# Designing a minibinder against a Leuconostoc transcriptional regulatory protein

The target is a transcriptional regulatory protein from Leuconostoc.

Target sequence: MSYSVLIVEDDPMVADIISQFLNRLSDVLFEPIIVVGCIEDAQVKMNMVIIDLLLVDVYLPDGKGTDFLTEQRKKHNSVATIMITAADDRETVRQAMINGVVDYLIKPFQMERFNQAIQKFLMLEDMALGKEKLSQQDINEYFQGESRLEHLDMRLPKGISDATLKLIITTIYTLSDAFSNRMLSQSVALSRVTTKKYLDYLVENDLLQVKITYLEVGRPLTQYTVNNLKSDKLHHLMQ

Starting binder: MSTLSEDNSPEETKKKLQEYLDFYKKKPNKERYKKQFLWLKEFVFGPNINDPRYKWALELEEELEKD

All structures and outcomes here are computed predictions, not laboratory measurements.

1. Can I order T13V, Q36W and F43Y without expecting to lose binding? In the starting binder, our first parent sequence, Thr13 has no stable target contact, Gln36 grazes the target's Asp11, Met13, Val14 and Lys107, and Phe43 rests against its Phe109 and Gln110. Result: No, predicted binding drops. The variant cannot be placed reliably on the target. Tryptophan may crowd the space around position 36, but any of the substitutions could contribute.

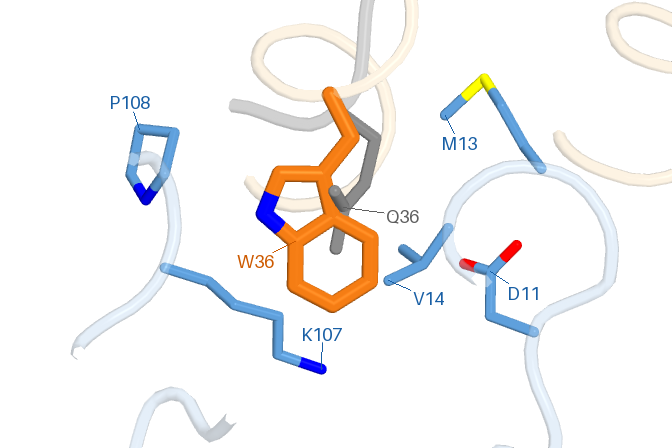
Q36W near target Asp11, Met13, Val14 and Lys107, with the old side chain gray, the new one orange and target residues blue. Dashes in these pictures mark polar contacts in a single prediction; the discussion ignores those that don't recur across predictions.

2. How do T3V, S5F and Q36W look for binding? The binder's Thr3 and Ser5 lightly touch target Asp16 and Gln20, respectively, while its Gln36 skims the patch around target Met13. Result: Poor; modelled binding deteriorates. No dependable pose emerges. Q36W is shared with the previous variant, which casts suspicion on the large ring without isolating it.

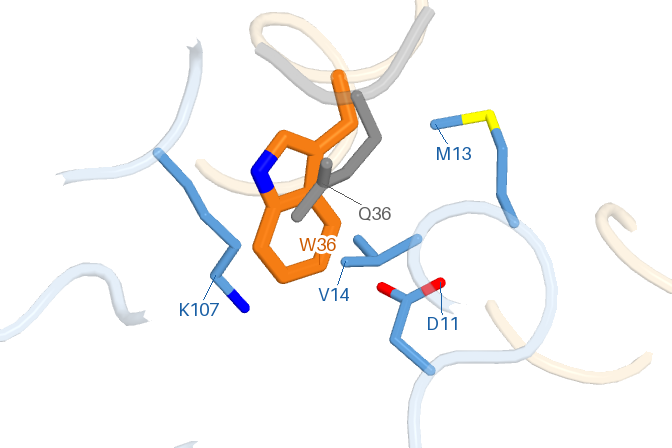
Q36W beside target Asp11, Met13, Val14 and Lys107.

3. In which direction do F23R, Q36L and V44F push binding? Binder Phe23 lies against target Asp11 and Pro12, with binder Gln36 brushing the same area. Binder Val44 meets target Ile17 and Phe21, and its backbone hydrogen-bonds to target Arg24. Result: Sharply downward, in the prediction. The bound arrangement becomes uncertain. Losing a ring at 23 and adding one at 44 could each spoil the fit.

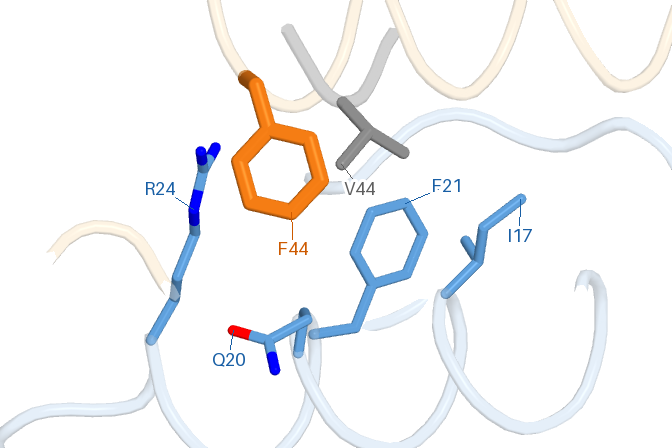
V44F among target Ile17, Gln20, Phe21 and Arg24.

4. Are S5F, F37L and F43Y bad news for binding? In the parent sequence, Ser5 just reaches target Gln20, Phe37 leans on target Met13, and Phe43 sits against target Phe109 and Gln110. Result: No, good news: predicted binding rises greatly, and this becomes the parent sequence. The binder shifts. Its Phe5 packs against target Asp16 and makes a backbone hydrogen bond to target Gln20. Its Tyr43 hydrogen-bonds to target Gln110 and, through the backbone, Arg24, while its Leu37 only skims target Met13. Binder Glu6 gains a hydrogen bond to target Gln20 and a salt bridge to target Arg24, though binder Ser2 lets go of Gln20. A better-seated N-terminal loop may explain the gain, but no single substitution can claim it.

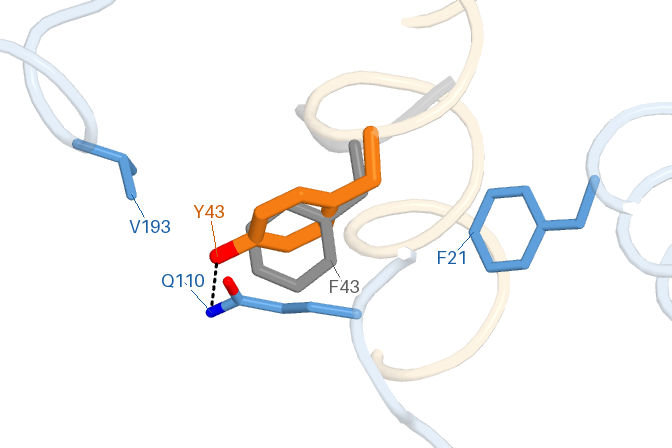
F43Y with target Phe21, Gln110 and Val193, the old binder overlaid on the new pose.

5. Would a variant with T3V and R32E be preferred over the parent sequence? Neither Thr3 in the binder's opening loop nor Arg32 in its second helix holds a consistent target contact. Result: No, the parent sequence is predicted to bind far better. The variant has no trustworthy pose, and the old contacts do not explain why. One possibility is that the new negative charge is repelled by the target's acidic Glu9, Asp10 and Asp11.

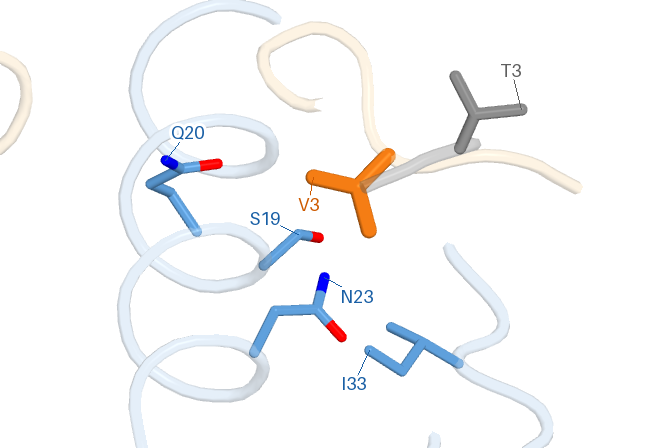
T3V near target Ser19, Gln20, Asn23 and Ile33.

6. Can I order T3V, Y33F and Q36W without worrying about binding? Binder Thr3 has no regular partner, and binder Tyr33 rests on target Met13. Binder Gln36 now hydrogen-bonds to the target's Asp11 and packs against its Met13 and Val14. Result: No, binding is expected to fall steeply. No convincing complex forms. Tryptophan at 36 again accompanies a loss, plausibly because its rigid ring cannot fit where glutamine does.

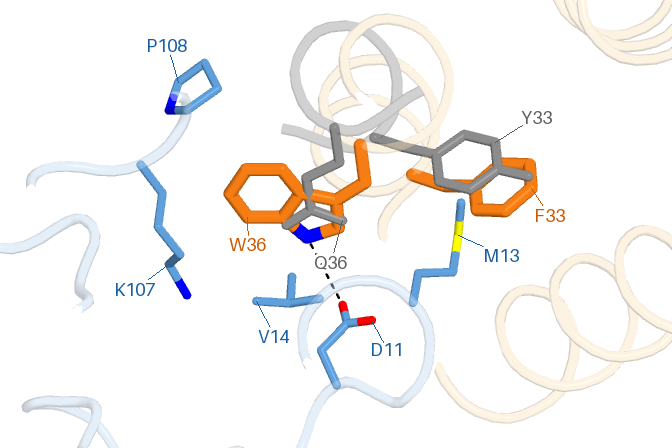
Q36W and Y33F with target Asp11, Met13, Val14, Lys107 and Pro108.

7. How does binding look with L4N, Y33F and D67Q? The binder's Leu4 touches target Asn23, its Tyr33 touches target Met13, and its terminal Asp67 has no lasting contact. Result: Promising: computed binding improves, and all three substitutions enter the parent sequence. Binder Asn4 stays against target Asn23 and adds a hydrogen bond to target Gln20. Binder Phe33 still meets Met13 without the hydroxyl, and binder Gln67 remains unengaged. An amide at position 4 probably suits its polar neighbors, although it is not tested alone.

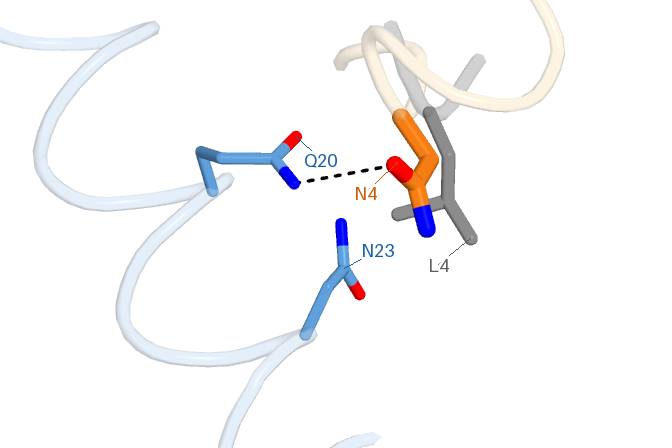
L4N beside target Gln20 and Asn23.

8. Which way do K27E and V44E move binding? Binder Lys27 forms a salt bridge with target Asp10. Binder Val44 nestles against target Ile17 and Gln20, with its backbone bonded to target Arg24. Result: Far downward, according to the prediction. The binder's placement becomes unreliable. Both substitutions look costly: one turns charge attraction into repulsion, and the other puts a charge against a nonpolar isoleucine.

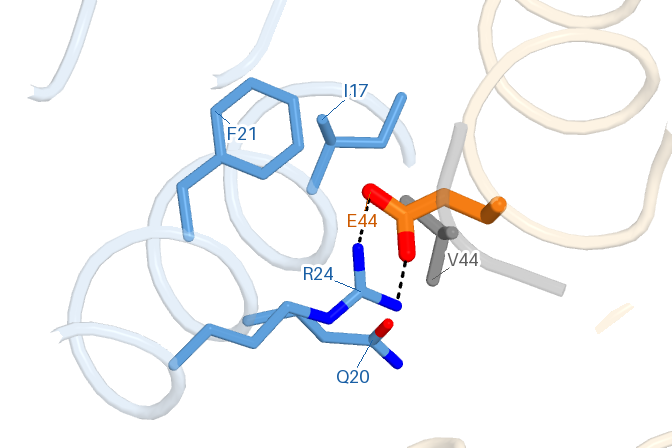
V44E among target Ile17, Gln20, Phe21 and Arg24.

9. Do M1F and K35M spell bad news for binding? Neither Met1 nor Lys35 of the binder engages the target steadily. Result: No, it's neutral news: predicted binding is about the same, and the parent sequence stays. Binder Phe1 grazes target Asp16, and binder Met35 settles against target Pro108. Binder Thr3 picks up target Ser19 and Asn23, while binder Asn4 loses its packing on Asn23. Extra nonpolar contact at these positions seems to buy little.

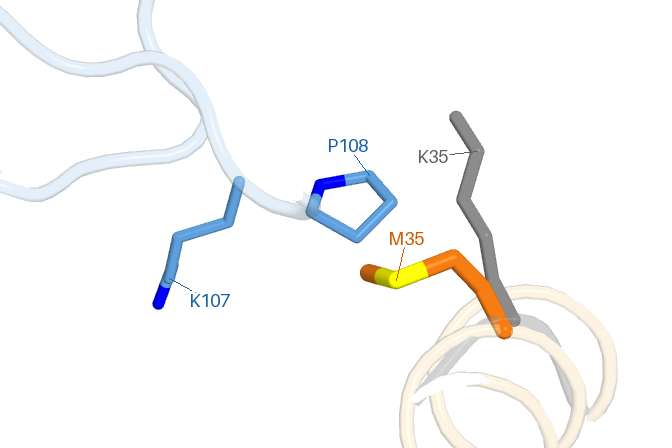
K35M next to target Lys107 and Pro108.

10. Would E6S, Y20V and Q36Y be preferred for engaging the target? Binder Glu6 links to target Gln20 and Arg24. Binder Tyr20 covers target Pro12, Met13 and Asp16, hydrogen-bonding to the last, and binder Gln36 contacts target Asp11, Met13 and Val14. Result: No, modelled binding strongly favors the parent sequence. The variant lacks a credible pose. Shortening two well-connected side chains while adding a ring at 36 offers several plausible causes.

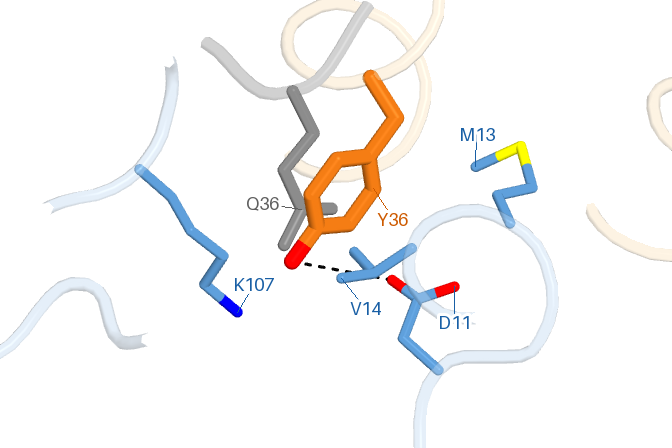
Q36Y beside target Asp11, Met13, Val14 and Lys107.

11. Can I order K16A and W39A and expect to keep binding? Binder Lys16 pairs with target Asp16 in a salt bridge. Binder Trp39 fits among target Val14, Ile17, Lys107, Pro108 and Phe109, and hydrogen-bonds to the Phe109 backbone. Result: No, predicted binding drops heavily. No reliable pose remains. Alanine supplies neither lysine's charge nor tryptophan's broad surface and ring NH, so both losses may matter.

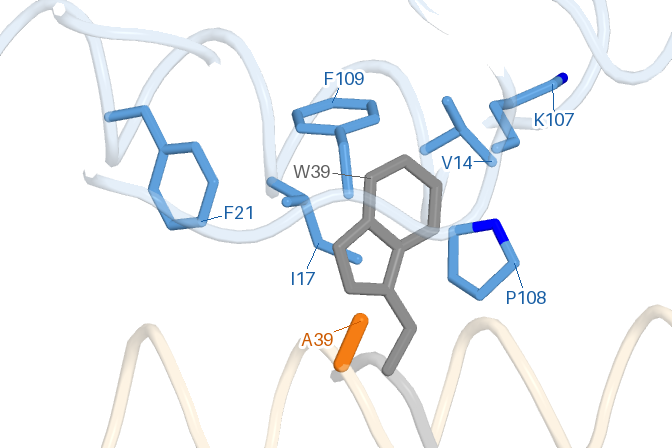
W39A among target Val14, Ile17, Phe21, Lys107, Pro108 and Phe109.

12. What is the binding outlook for K27N, Q36H and N48L? The binder's Lys27 pairs with target Asp10, its Gln36 meets target Asp11, Met13 and Val14, and its Asn48 brushes target Ala189 and Leu190. Result: Very poor; computed binding deteriorates greatly. Binder Asn27 and Leu48 find no stable partners. Binder His36 keeps the hydrogen bond to target Asp11 and the packing on Val14 but leaves Met13, and binder Glu42 loses target Ser191 and Val193. The missing salt bridge and reduced packing probably share the blame.

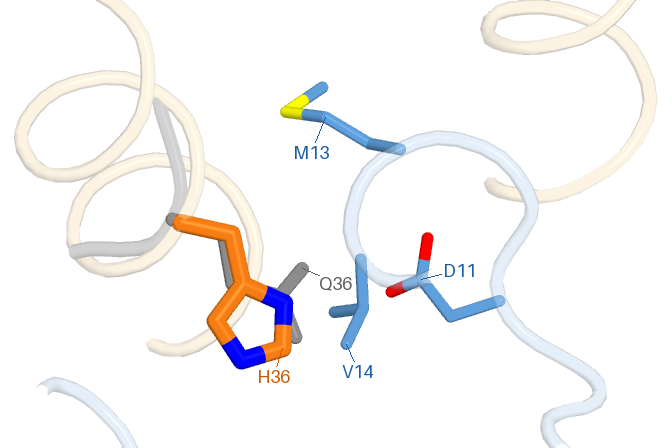
Q36H with target Asp11, Met13 and Val14.

13. In which direction do T3V and Q36M push binding? Binder Thr3 has no firm contact, while binder Gln36 hydrogen-bonds to target Asp11 and lies against target Met13 and Val14. Result: Upward, in the prediction, making this the parent sequence. Binder Met36 gives up the hydrogen bond but keeps both nonpolar partners, and binder Leu37 now packs against target Met13. Binder Val3 meets target Asp16 and forms a backbone hydrogen bond to target Asn23. Flexible, unbranched methionine may fit this patch better than rings or leucine. T3V also appears in earlier losing variants, but neither substitution is isolated here.

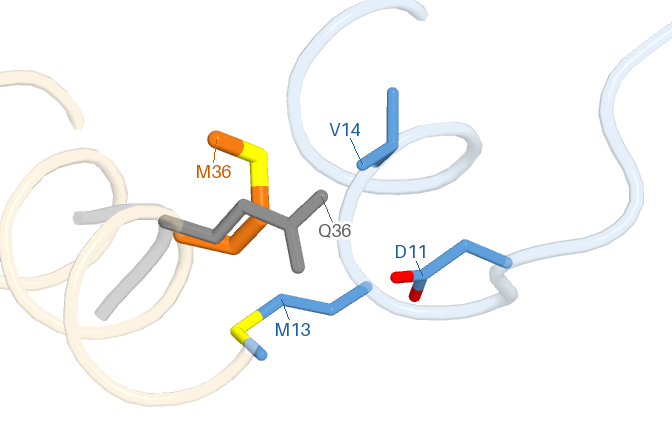
Q36M with target Asp11, Met13 and Val14.

14. Are L38K, W39I and V44G bad news for binding? Binder Leu38 has no persistent contact. Binder Trp39 spans target Ile17 and Lys107 through Phe109, and binder Val44 contacts target Ile17, Gln20 and Arg24. Result: Yes, predicted binding suffers badly. The pose moves, and binder Ile39 reaches only target Ile17 and Phe21, with no bond to Phe109. Binder Lys38 and Gly44 are unengaged, and binder Asn4 and Phe5 lose their hydrogen bonds to target Gln20. New packing by binder Met36 and Tyr43 apparently cannot offset the smaller side chains at 39 and 44.

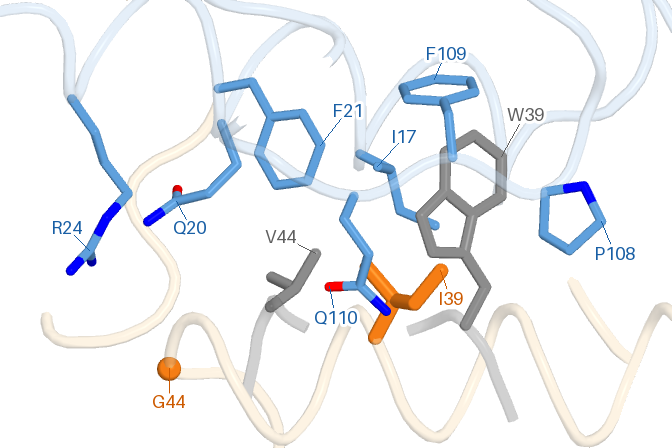
W39I and V44G with target Ile17, Gln20, Phe21, Arg24, Pro108 and Phe109.

15. Would a variant with M1G and V44G be preferred over the parent sequence? Binder Met1 only grazes target Ile33, while binder Val44 packs against target Ile17 and Gln20 and bonds through its backbone to target Arg24. Result: No, the parent sequence is expected to bind far better. Binder Gly44 hardly reaches target Gln20, and binder Asn4 and Glu6 lose their hydrogen bonds to that residue, although binder Tyr24 gains target Asp11 and Met13. Because position 1 has little contact to lose, V44G is the likelier cause: glycine removes packing and may loosen the helix.

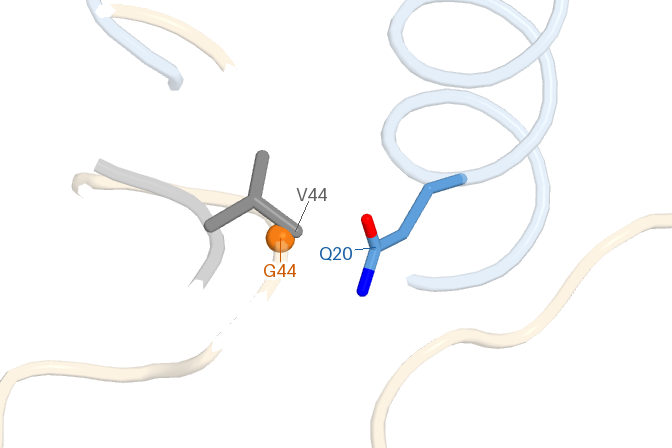
V44G near target Gln20, the old binder overlaid on the new pose.

The best design overall is variant 13, which carries T3V, L4N, S5F, Y33F, Q36M, F37L, F43Y and D67Q. It has a confidently modelled interface and is predicted to bind far better than the start.

Final binder: MSVNFEDNSPEETKKKLQEYLDFYKKKPNKERFKKMLLWLKEYVFGPNINDPRYKWALELEEELEKQ

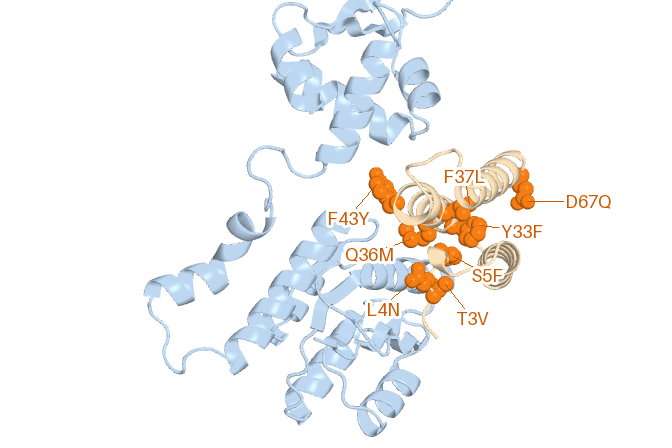
The final complex, with the target pale blue, the binder pale orange and side chains that differ from the start as orange spheres.

What does this target want? The predictions favor a nonpolar face on the binder's second helix. Phe33, Met36, Leu37 and Leu40 gather around target Met13, binder Trp39 bridges target Ile17 and the loop around Pro108, and a compact valine at 44 covers target Ile17 and Gln20. On the binder's first helix, Tyr20 and Phe23 lay their rings around target Pro12.

Around that core, the predictions favor matched polar chemistry. The binder's Val3, Asn4, Phe5 and Glu6 offer backbone or side-chain hydrogen bonds to target Gln20 and Asn23. Salt bridges join binder Glu6 to target Arg24, binder Lys16 to target Asp16, binder Lys27 to target Asp10, and binder Arg32 to target Glu9 and Asp11.

The predictions disfavor variants with rings at binder position 36, smaller residues at 20 or 39, glycine, glutamate or phenylalanine at 44, or no positive charge at 16, 27 or 32. Because every variant combines substitutions, these preferences for individual positions remain inferences.